Nanobody mutations against a RelE/StbE family toxin

The nanobody covered a surface near the N terminus of a RelE/StbE family addiction module toxin from Synergistes jonesii, made up of an exposed strand and the helices beside it. Structures and binding effects alike were computed, not measured, with each verdict resting on how a model judged the interface.

Target sequence: MGKYSVRLKKSEEKALASFDASTQRAIAAKLLSLAKDPYPQGCKKIHGLKNTWRIRSGNFRIVYAVHEDILLILVIRIGDRKDVYKGM

Starting nanobody: EVQLLESGGGLVQPGGSLRLSCAASGRLFFLYDMGWFRQAPGKGREFVATIIARDGSTYYGDSVKGRFTISRDNSKNTAYLQMNSLRAEDTAVYYCAAILAIGGGSVYPEAYDYWGQGTQVTVSS

The two are predicted to dock like this:
Amino acid sequence: MGKYSVRLKKSEEKALASFDASTQRAIAAKLLSLAKDPYPQGCKKIHGLKNTWRIRSGNFRIVYAVHEDILLILVIRIGDRKDVYKGM
Amino acid sequence: EVQLLESGGGLVQPGGSLRLSCAASGRLFFLYDMGWFRQAPGKGREFVATIIARDGSTYYGDSVKGRFTISRDNSKNTAYLQMNSLRAEDTAVYYCAAILAIGGGSVYPEAYDYWGQGTQVTVSS
Repeated sequence: MGKYSVRLKKSEEKALASFDASTQRAIAAKLLSLAKDPYPQGCKKIHGLKNTWRIRSGNFRIVYAVHEDILLILVIRIGDRKDVYKGM
Repeated sequence: EVQLLESGGGLVQPGGSLRLSCAASGRLFFLYDMGWFRQAPGKGREFVATIIARDGSTYYGDSVKGRFTISRDNSKNTAYLQMNSLRAEDTAVYYCAAILAIGGGSVYPEAYDYWGQGTQVTVSS
């Protein structure tokens, strides 16, 4: 039940396409799991942003906003933990 | 970002069959919902079929149910539209479309971010 649509910003779609194959698979698996459960164990809320959360995949972080009213998860940033917050 | 290329269009007799292919670029094909749309001259794009990346669910427009089958082969980065029992009214340019929308799928052309150039299907009586 509770099935969300997951969309990526175009910039993050490009970023995901640039990662190596093993990283792509790991991140893709996390994104698929978010469609079923937007608040998995280990997610952390990012204060100061509306219903925006972070999960990990190895050294990478996935920052996403949850729009519960329309069952949408918008992936805002995917990046190495050193770099994911640059320019934010 | 994905680039899409349709193939397999052509001239076919009524009652015949045709298989369209949509080759996609990149390693992320398995995350894209895929759709087929068609457009006859002077008409808007009509929804034909969609296949959902998440679970492989398929949906069809009423005019093609039972005759057309959408499928995908993630190992070949390709979506397919098998068209059987073709009729003159199936004549159109067929477009492949894609969106990175895990869990979505849509009958609306406005939902899709990426489009192929189209392939002509002509059913001549």

Numbering runs sequentially along each chain and follows no antibody scheme. At the start, CDR1 lay against the toxin's helices, while CDR3 ran along the strand at Val6 to Leu8 and reached the helical residues Lys10, Glu13, Leu31 and Leu32. Every mutation was in the nanobody, and each mutant was built on and compared with the best design so far, called the reference.

The first mutant changed alanine 101 to glutamine in CDR3, where the alanine rested against the toxin's Arg7. Predicted affinity increased, and this became the reference. Glutamine kept the same partner, and its longer side chain probably covered more of the arginine.

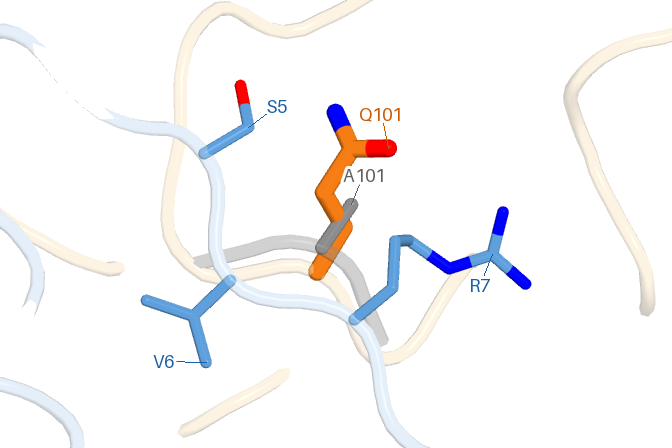
Alanine 101 to glutamine beside toxin Ser5, Val6 and Arg7, with the old side chain gray, the new one orange and target residues blue. Dashes in these pictures mark polar contacts in a single prediction; a bond that most other predictions lack is treated as absent in the text.

In CDR2, aspartate 55 to glutamate lengthened a residue with no consistent toxin contact. Predicted binding was essentially unchanged, so the reference stayed. The glutamate only grazed the toxin's Met1, and the nanobody's Arg54 lost a hydrogen bond to the backbone of toxin Tyr4 at no evident cost.

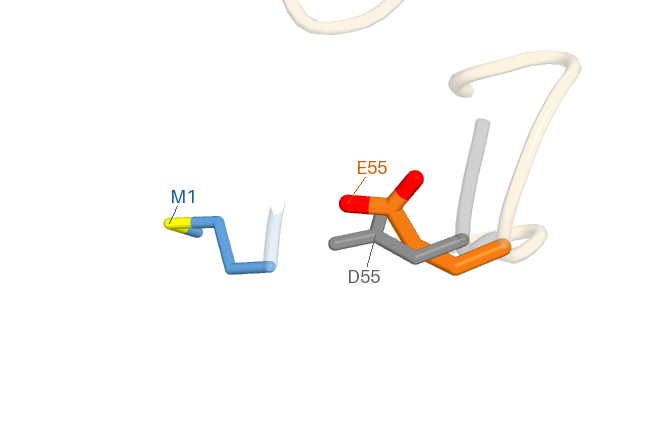
Aspartate 55 to glutamate near toxin Met1.

Isoleucine 99 to threonine altered a CDR3 residue that leaned on the toxin's Arg7. The mutant was a poorer predicted binder and was dropped. Threonine made no lasting contact, and the nanobody's Arg54 again lost its backbone bond. A smaller, polar side chain apparently could not replace isoleucine against the arginine's hydrocarbon stem.

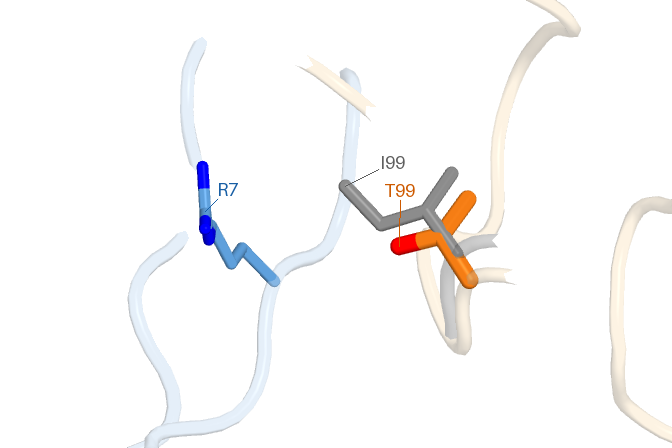
Isoleucine 99 to threonine beside toxin Arg7.

Leucine 28 to histidine was combined with aspartate 55 to glutamate. The CDR1 leucine had nestled against toxin Leu16, Ala17 and Gln24, while the aspartate had no regular partner. Predicted binding was sharply reduced, and the pair was discarded. The nanobody could no longer be placed reliably. Since the glutamate alone had been neutral, the likely cause was a polar histidine ring on a largely nonpolar patch.

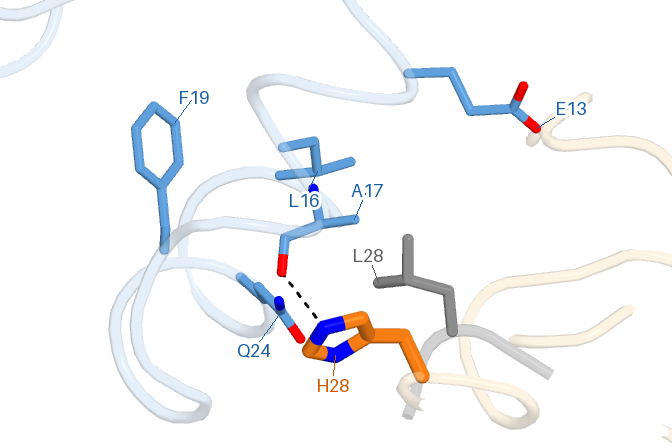
Leucine 28 to histidine among toxin Glu13, Leu16, Ala17, Phe19 and Gln24.

Glycine 104 to alanine added a methyl group where CDR3 brushed the toxin's Ser5. Predicted affinity stayed about level, and the reference was retained. Alanine touched Ser5 just as lightly, suggesting that there was room for a side chain but that a methyl reached nothing new.

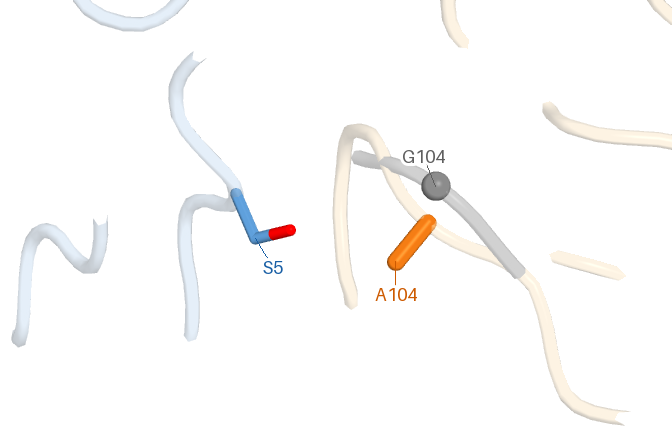
Glycine 104 to alanine near toxin Ser5.

Leucine 100 to valine shortened a CDR3 side chain lying against toxin Leu8 and Glu13. This was predicted to diminish binding greatly and was not kept. No dependable binding mode emerged. Valine is also hydrophobic, so the site probably depended on leucine's reach and shape.

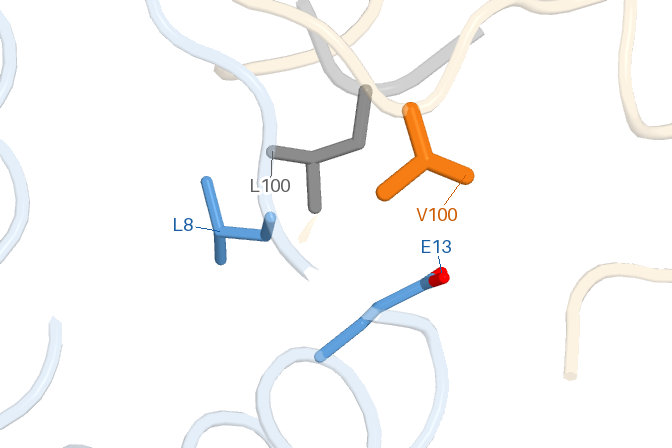
Leucine 100 to valine beside toxin Leu8 and Glu13.

Another mutant paired isoleucine 102 to valine with tyrosine 114 to serine, both in CDR3. The isoleucine formed a backbone hydrogen bond with toxin Val6 and sat against Val6, Leu31 and Leu32; the tyrosine touched and hydrogen-bonded to toxin Glu13. Predicted affinity decreased steeply, leaving the reference in place. The complex had no well-defined arrangement. Both mutations shrank an interface side chain, and their effects could not be separated.

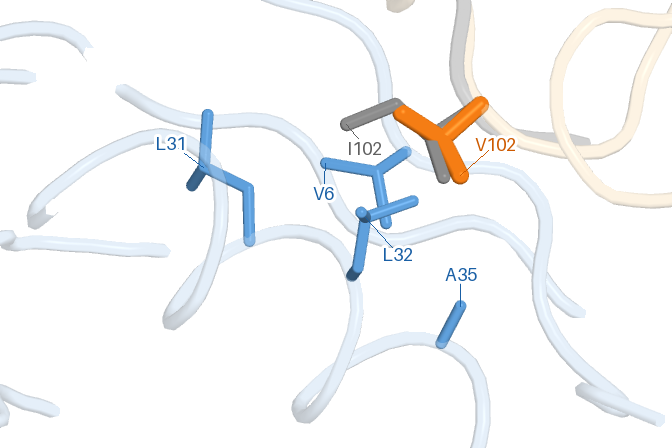
Isoleucine 102 to valine among toxin Val6, Leu31, Leu32 and Ala35.

Leucine 100 to lysine came with isoleucine 102 to methionine, replacing the residue on toxin Leu8 and Glu13 and the one on Val6, Leu31 and Leu32. The result was a far poorer predicted binder, which was set aside. Its placement was again uncertain. Lysine might have paired with Glu13, but a charge beside Leu8, methionine's different shape, or both may have disrupted the fit.

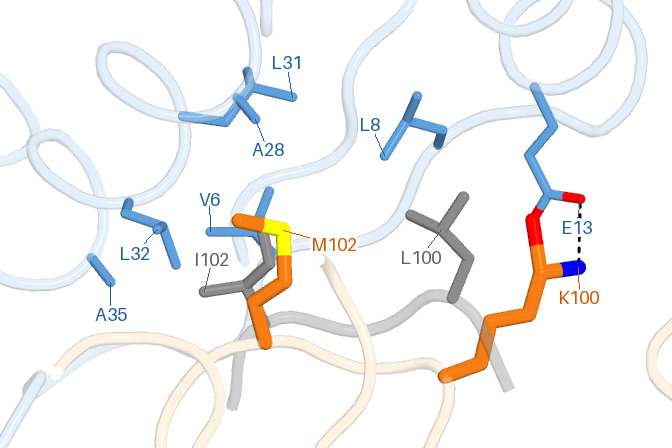
Leucine 100 to lysine and isoleucine 102 to methionine, with toxin Val6, Leu8, Glu13, Leu31 and Leu32 among the surrounding residues.

Glycine 104 to arginine and glycine 105 to valine were made together in CDR3. The former glycine skimmed toxin Ser5, and the latter had no stable contact. The pair was predicted to boost binding greatly and became the reference. Arg104 lay across toxin Tyr4, Ser5 and Leu71, while Val105 stayed clear of the target. The nanobody gained hydrogen bonds from Gln101 to toxin Ser5, from the Leu100 backbone to toxin Arg7, and from Arg27 to the toxin's Ala17 backbone. It gave up those from Arg27 and Arg54 to toxin Gln24 and Tyr4, along with Phe30's contact with toxin Ala28. Arginine's reach and a stiffer loop could each have helped.

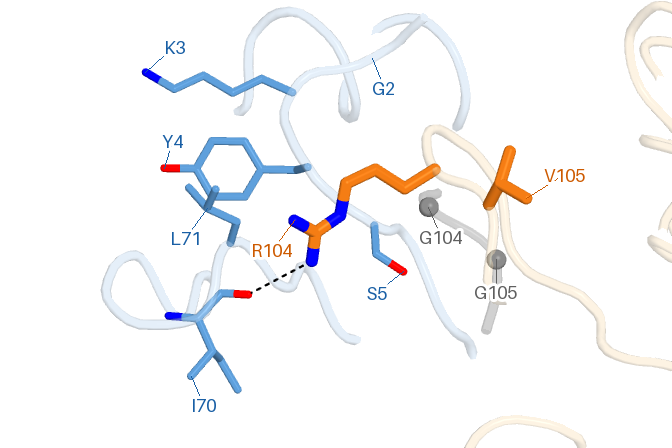
Glycine 104 to arginine and glycine 105 to valine near toxin Gly2 to Ser5, Ile70 and Leu71.

Isoleucine 52 to threonine in CDR2 accompanied tyrosine 108 to arginine in CDR3, neither original residue having a persistent toxin contact. Predicted binding was improved, and both entered the reference. The new residues also stayed off the target, although the nanobody's Asp113 now lay against toxin Lys10 and formed a salt bridge with it. The effect was presumably indirect, and the contacts did not reveal which mutation mattered.

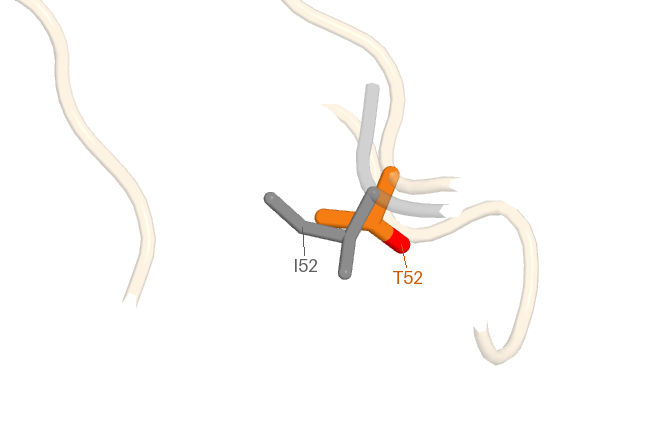
Isoleucine 52 to threonine, with no toxin residue close enough to be drawn.

Arginine 27 to threonine was paired with isoleucine 99 to aspartate. The CDR1 arginine hydrogen-bonded to the toxin backbone at Ala17 and Phe19, and the isoleucine rested on toxin Arg7. Predicted affinity decreased markedly, and neither was kept. Thr27 bonded to toxin Ala17 and Gln24 but not Phe19. Asp99 formed a salt bridge with toxin Arg7, while the nanobody's Leu100 lost its backbone bond to that residue. The new charge pair apparently did not repay the losses, though either mutation could have been responsible.

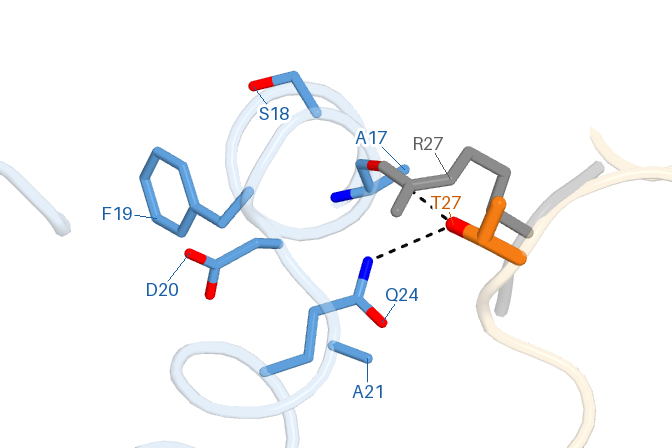
Arginine 27 to threonine beside toxin Ala17 to Ala21 and Gln24.

Aspartate 113 to tyrosine replaced a CDR3 acid that formed salt bridges with toxin Arg7 and Lys10 but also sat near the like-charged Glu13. Predicted binding was reduced, so the aspartate stayed. Tyrosine lay against these same residues and hydrogen-bonded to Arg7. The nanobody's backbone bond to Arg7 shifted from Leu100 to Ala111. Charge pairing seemed to be worth more here than added surface or relief from repulsion.

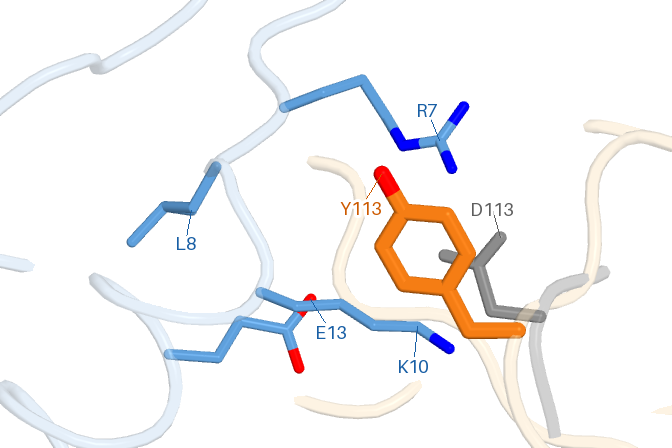
Aspartate 113 to tyrosine among toxin Arg7, Leu8, Lys10 and Glu13.

Leucine 28 to phenylalanine was tried with glycine 103 to aspartate. The leucine touched toxin Leu16 and Ala17, and the CDR3 glycine shared a backbone hydrogen bond with toxin Gly2. This was a much poorer predicted binder and was abandoned. The model found no convincing placement. A bulky ring may have crowded the helix, or aspartate may have disturbed the backbone pairing.

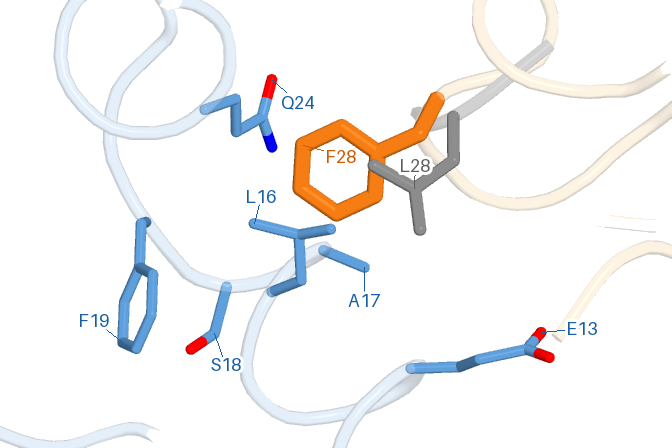
Leucine 28 to phenylalanine, laid onto the reference pose near toxin Glu13, Leu16, Ala17 and Gln24.

Isoleucine 102 to glycine removed the side chain that sat on toxin Leu31 and Leu32, at a residue whose backbone bonded to toxin Val6. Predicted affinity decreased heavily, and the reference stood. Glycine made only glancing contact with toxin Tyr4, Val6, Leu32 and Ala35. The nanobody also lost the backbone bonds of Leu100 and Gly103, and Arg104's contact with toxin Tyr4. Isoleucine thus appeared to be a hydrophobic anchor for the surrounding loop.

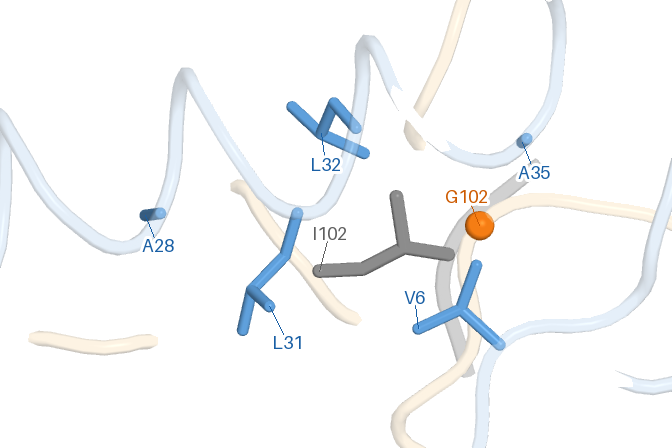
Isoleucine 102 to glycine among toxin Val6, Ala28, Leu31, Leu32 and Ala35.

Glutamine 101 to asparagine was joined by aspartate 113 to valine. The glutamine hydrogen-bonded to toxin Ser5 and lay along Ser5 and Arg7, while the aspartate paired with toxin Arg7 and Lys10. The combination was predicted to diminish binding severely and was rejected. Asn101 merely brushed the strand, and Val113 scarcely reached Lys10. Leu100, Gly103 and Arg104 of the nanobody lost contacts too. A shorter amide and a missing charge were both plausible causes.

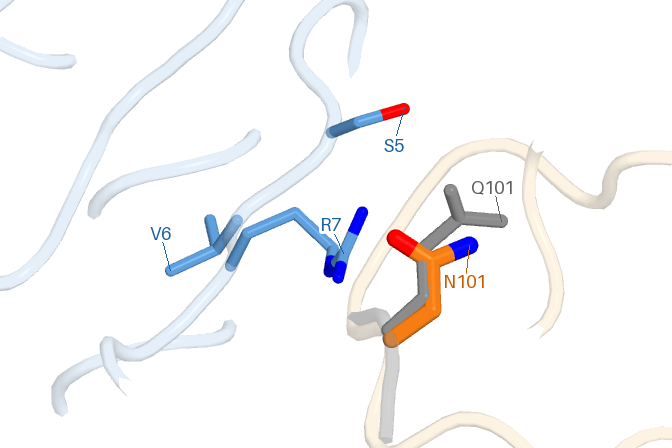
Glutamine 101 to asparagine beside toxin Ser5, Val6 and Arg7.

Phenylalanine 30 to leucine in CDR1 went with arginine 104 to tyrosine. The phenylalanine leaned on toxin Arg25, and the arginine on toxin Tyr4 and Ser5. Predicted binding was strongly reduced, and the reference remained. Leu30 had no consistent partner, and Tyr104 retained only Ser5. The nanobody's Gln101 came away from Ser5, and Gly103 lost its bond to toxin Gly2. Weakening in either loop could have explained the result.

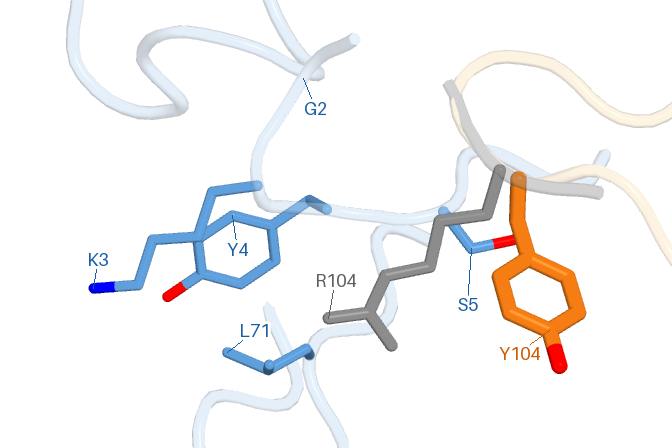
Arginine 104 to tyrosine near toxin Gly2 to Ser5 and Leu71.

Arginine 27 to lysine was combined with glycine 103 to aspartate. The arginine bonded to the toxin backbone at Ala17 and Phe19, and the glycine to that of Gly2. Predicted affinity decreased greatly, and the mutant was not adopted. Lysine preserved arginine's bonds, but Asp103 traded the Gly2 bond for contact with toxin Ala35. The nanobody's Gln101 lost toxin Ser5, and Asp113 its salt bridge to toxin Lys10. This pointed toward the aspartate, although it was never tested alone.

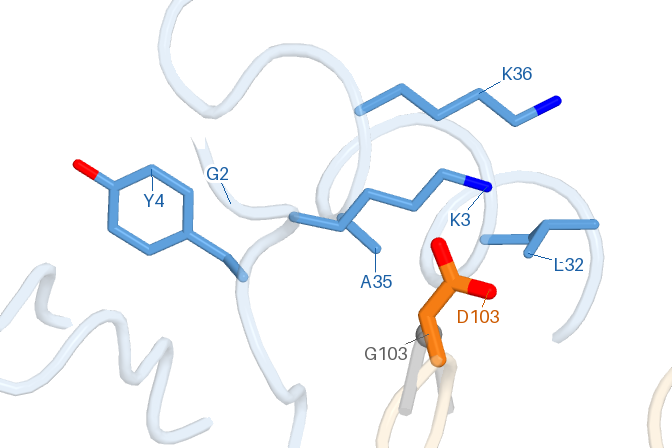
Glycine 103 to aspartate near toxin Gly2 to Tyr4, Leu32, Ala35 and Lys36.

The best design overall carried isoleucine 52 to threonine, alanine 101 to glutamine, glycine 104 to arginine, glycine 105 to valine and tyrosine 108 to arginine. It was a far better predicted binder than the starting nanobody, with a confidently modelled interface.

Final nanobody: EVQLLESGGGLVQPGGSLRLSCAASGRLFFLYDMGWFRQAPGKGREFVATITARDGSTYYGDSVKGRFTISRDNSKNTAYLQMNSLRAEDTAVYYCAAILQIGRVSVRPEAYDYWGQGTQVTVSS

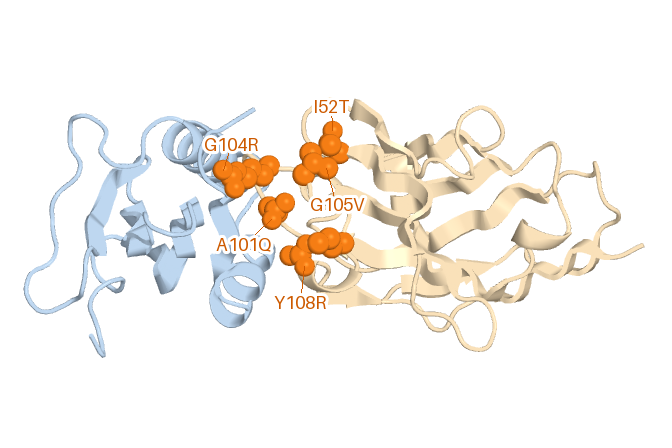
The whole final complex, with the toxin pale blue, the nanobody pale orange and side chains that differ from the start as orange spheres.

The predictions favored a CDR3 whose backbone bonded along the toxin from Gly2 to Arg7, secured by well-fitted hydrophobic side chains: Leu100 beside toxin Glu13 and Ile102 on toxin Leu31 and Leu32. They also favored nonpolar Ile99 against toxin Arg7, a long amide at 101 reaching toxin Ser5, and an acid at 113 between toxin Arg7 and Lys10. Evidence from paired mutations supported Gly103, Arg104 with Val105, Tyr114 bonding to toxin Glu13, and Thr52 with Arg108 away from the interface. In CDR1, the preferred arrangement had Leu28 on toxin Leu16 and Ala17, Phe30 on toxin Arg25, and a long basic residue at 27 reaching the toxin backbone.

The changes to avoid, by these predictions, were shrinking nanobody residues 99, 100 or 102, removing the charge at 113, and probably placing a ring at 28 or an acid at 103. Swaps that looked conservative were not reliably safe, and new contacts did not help when established ones were lost in exchange.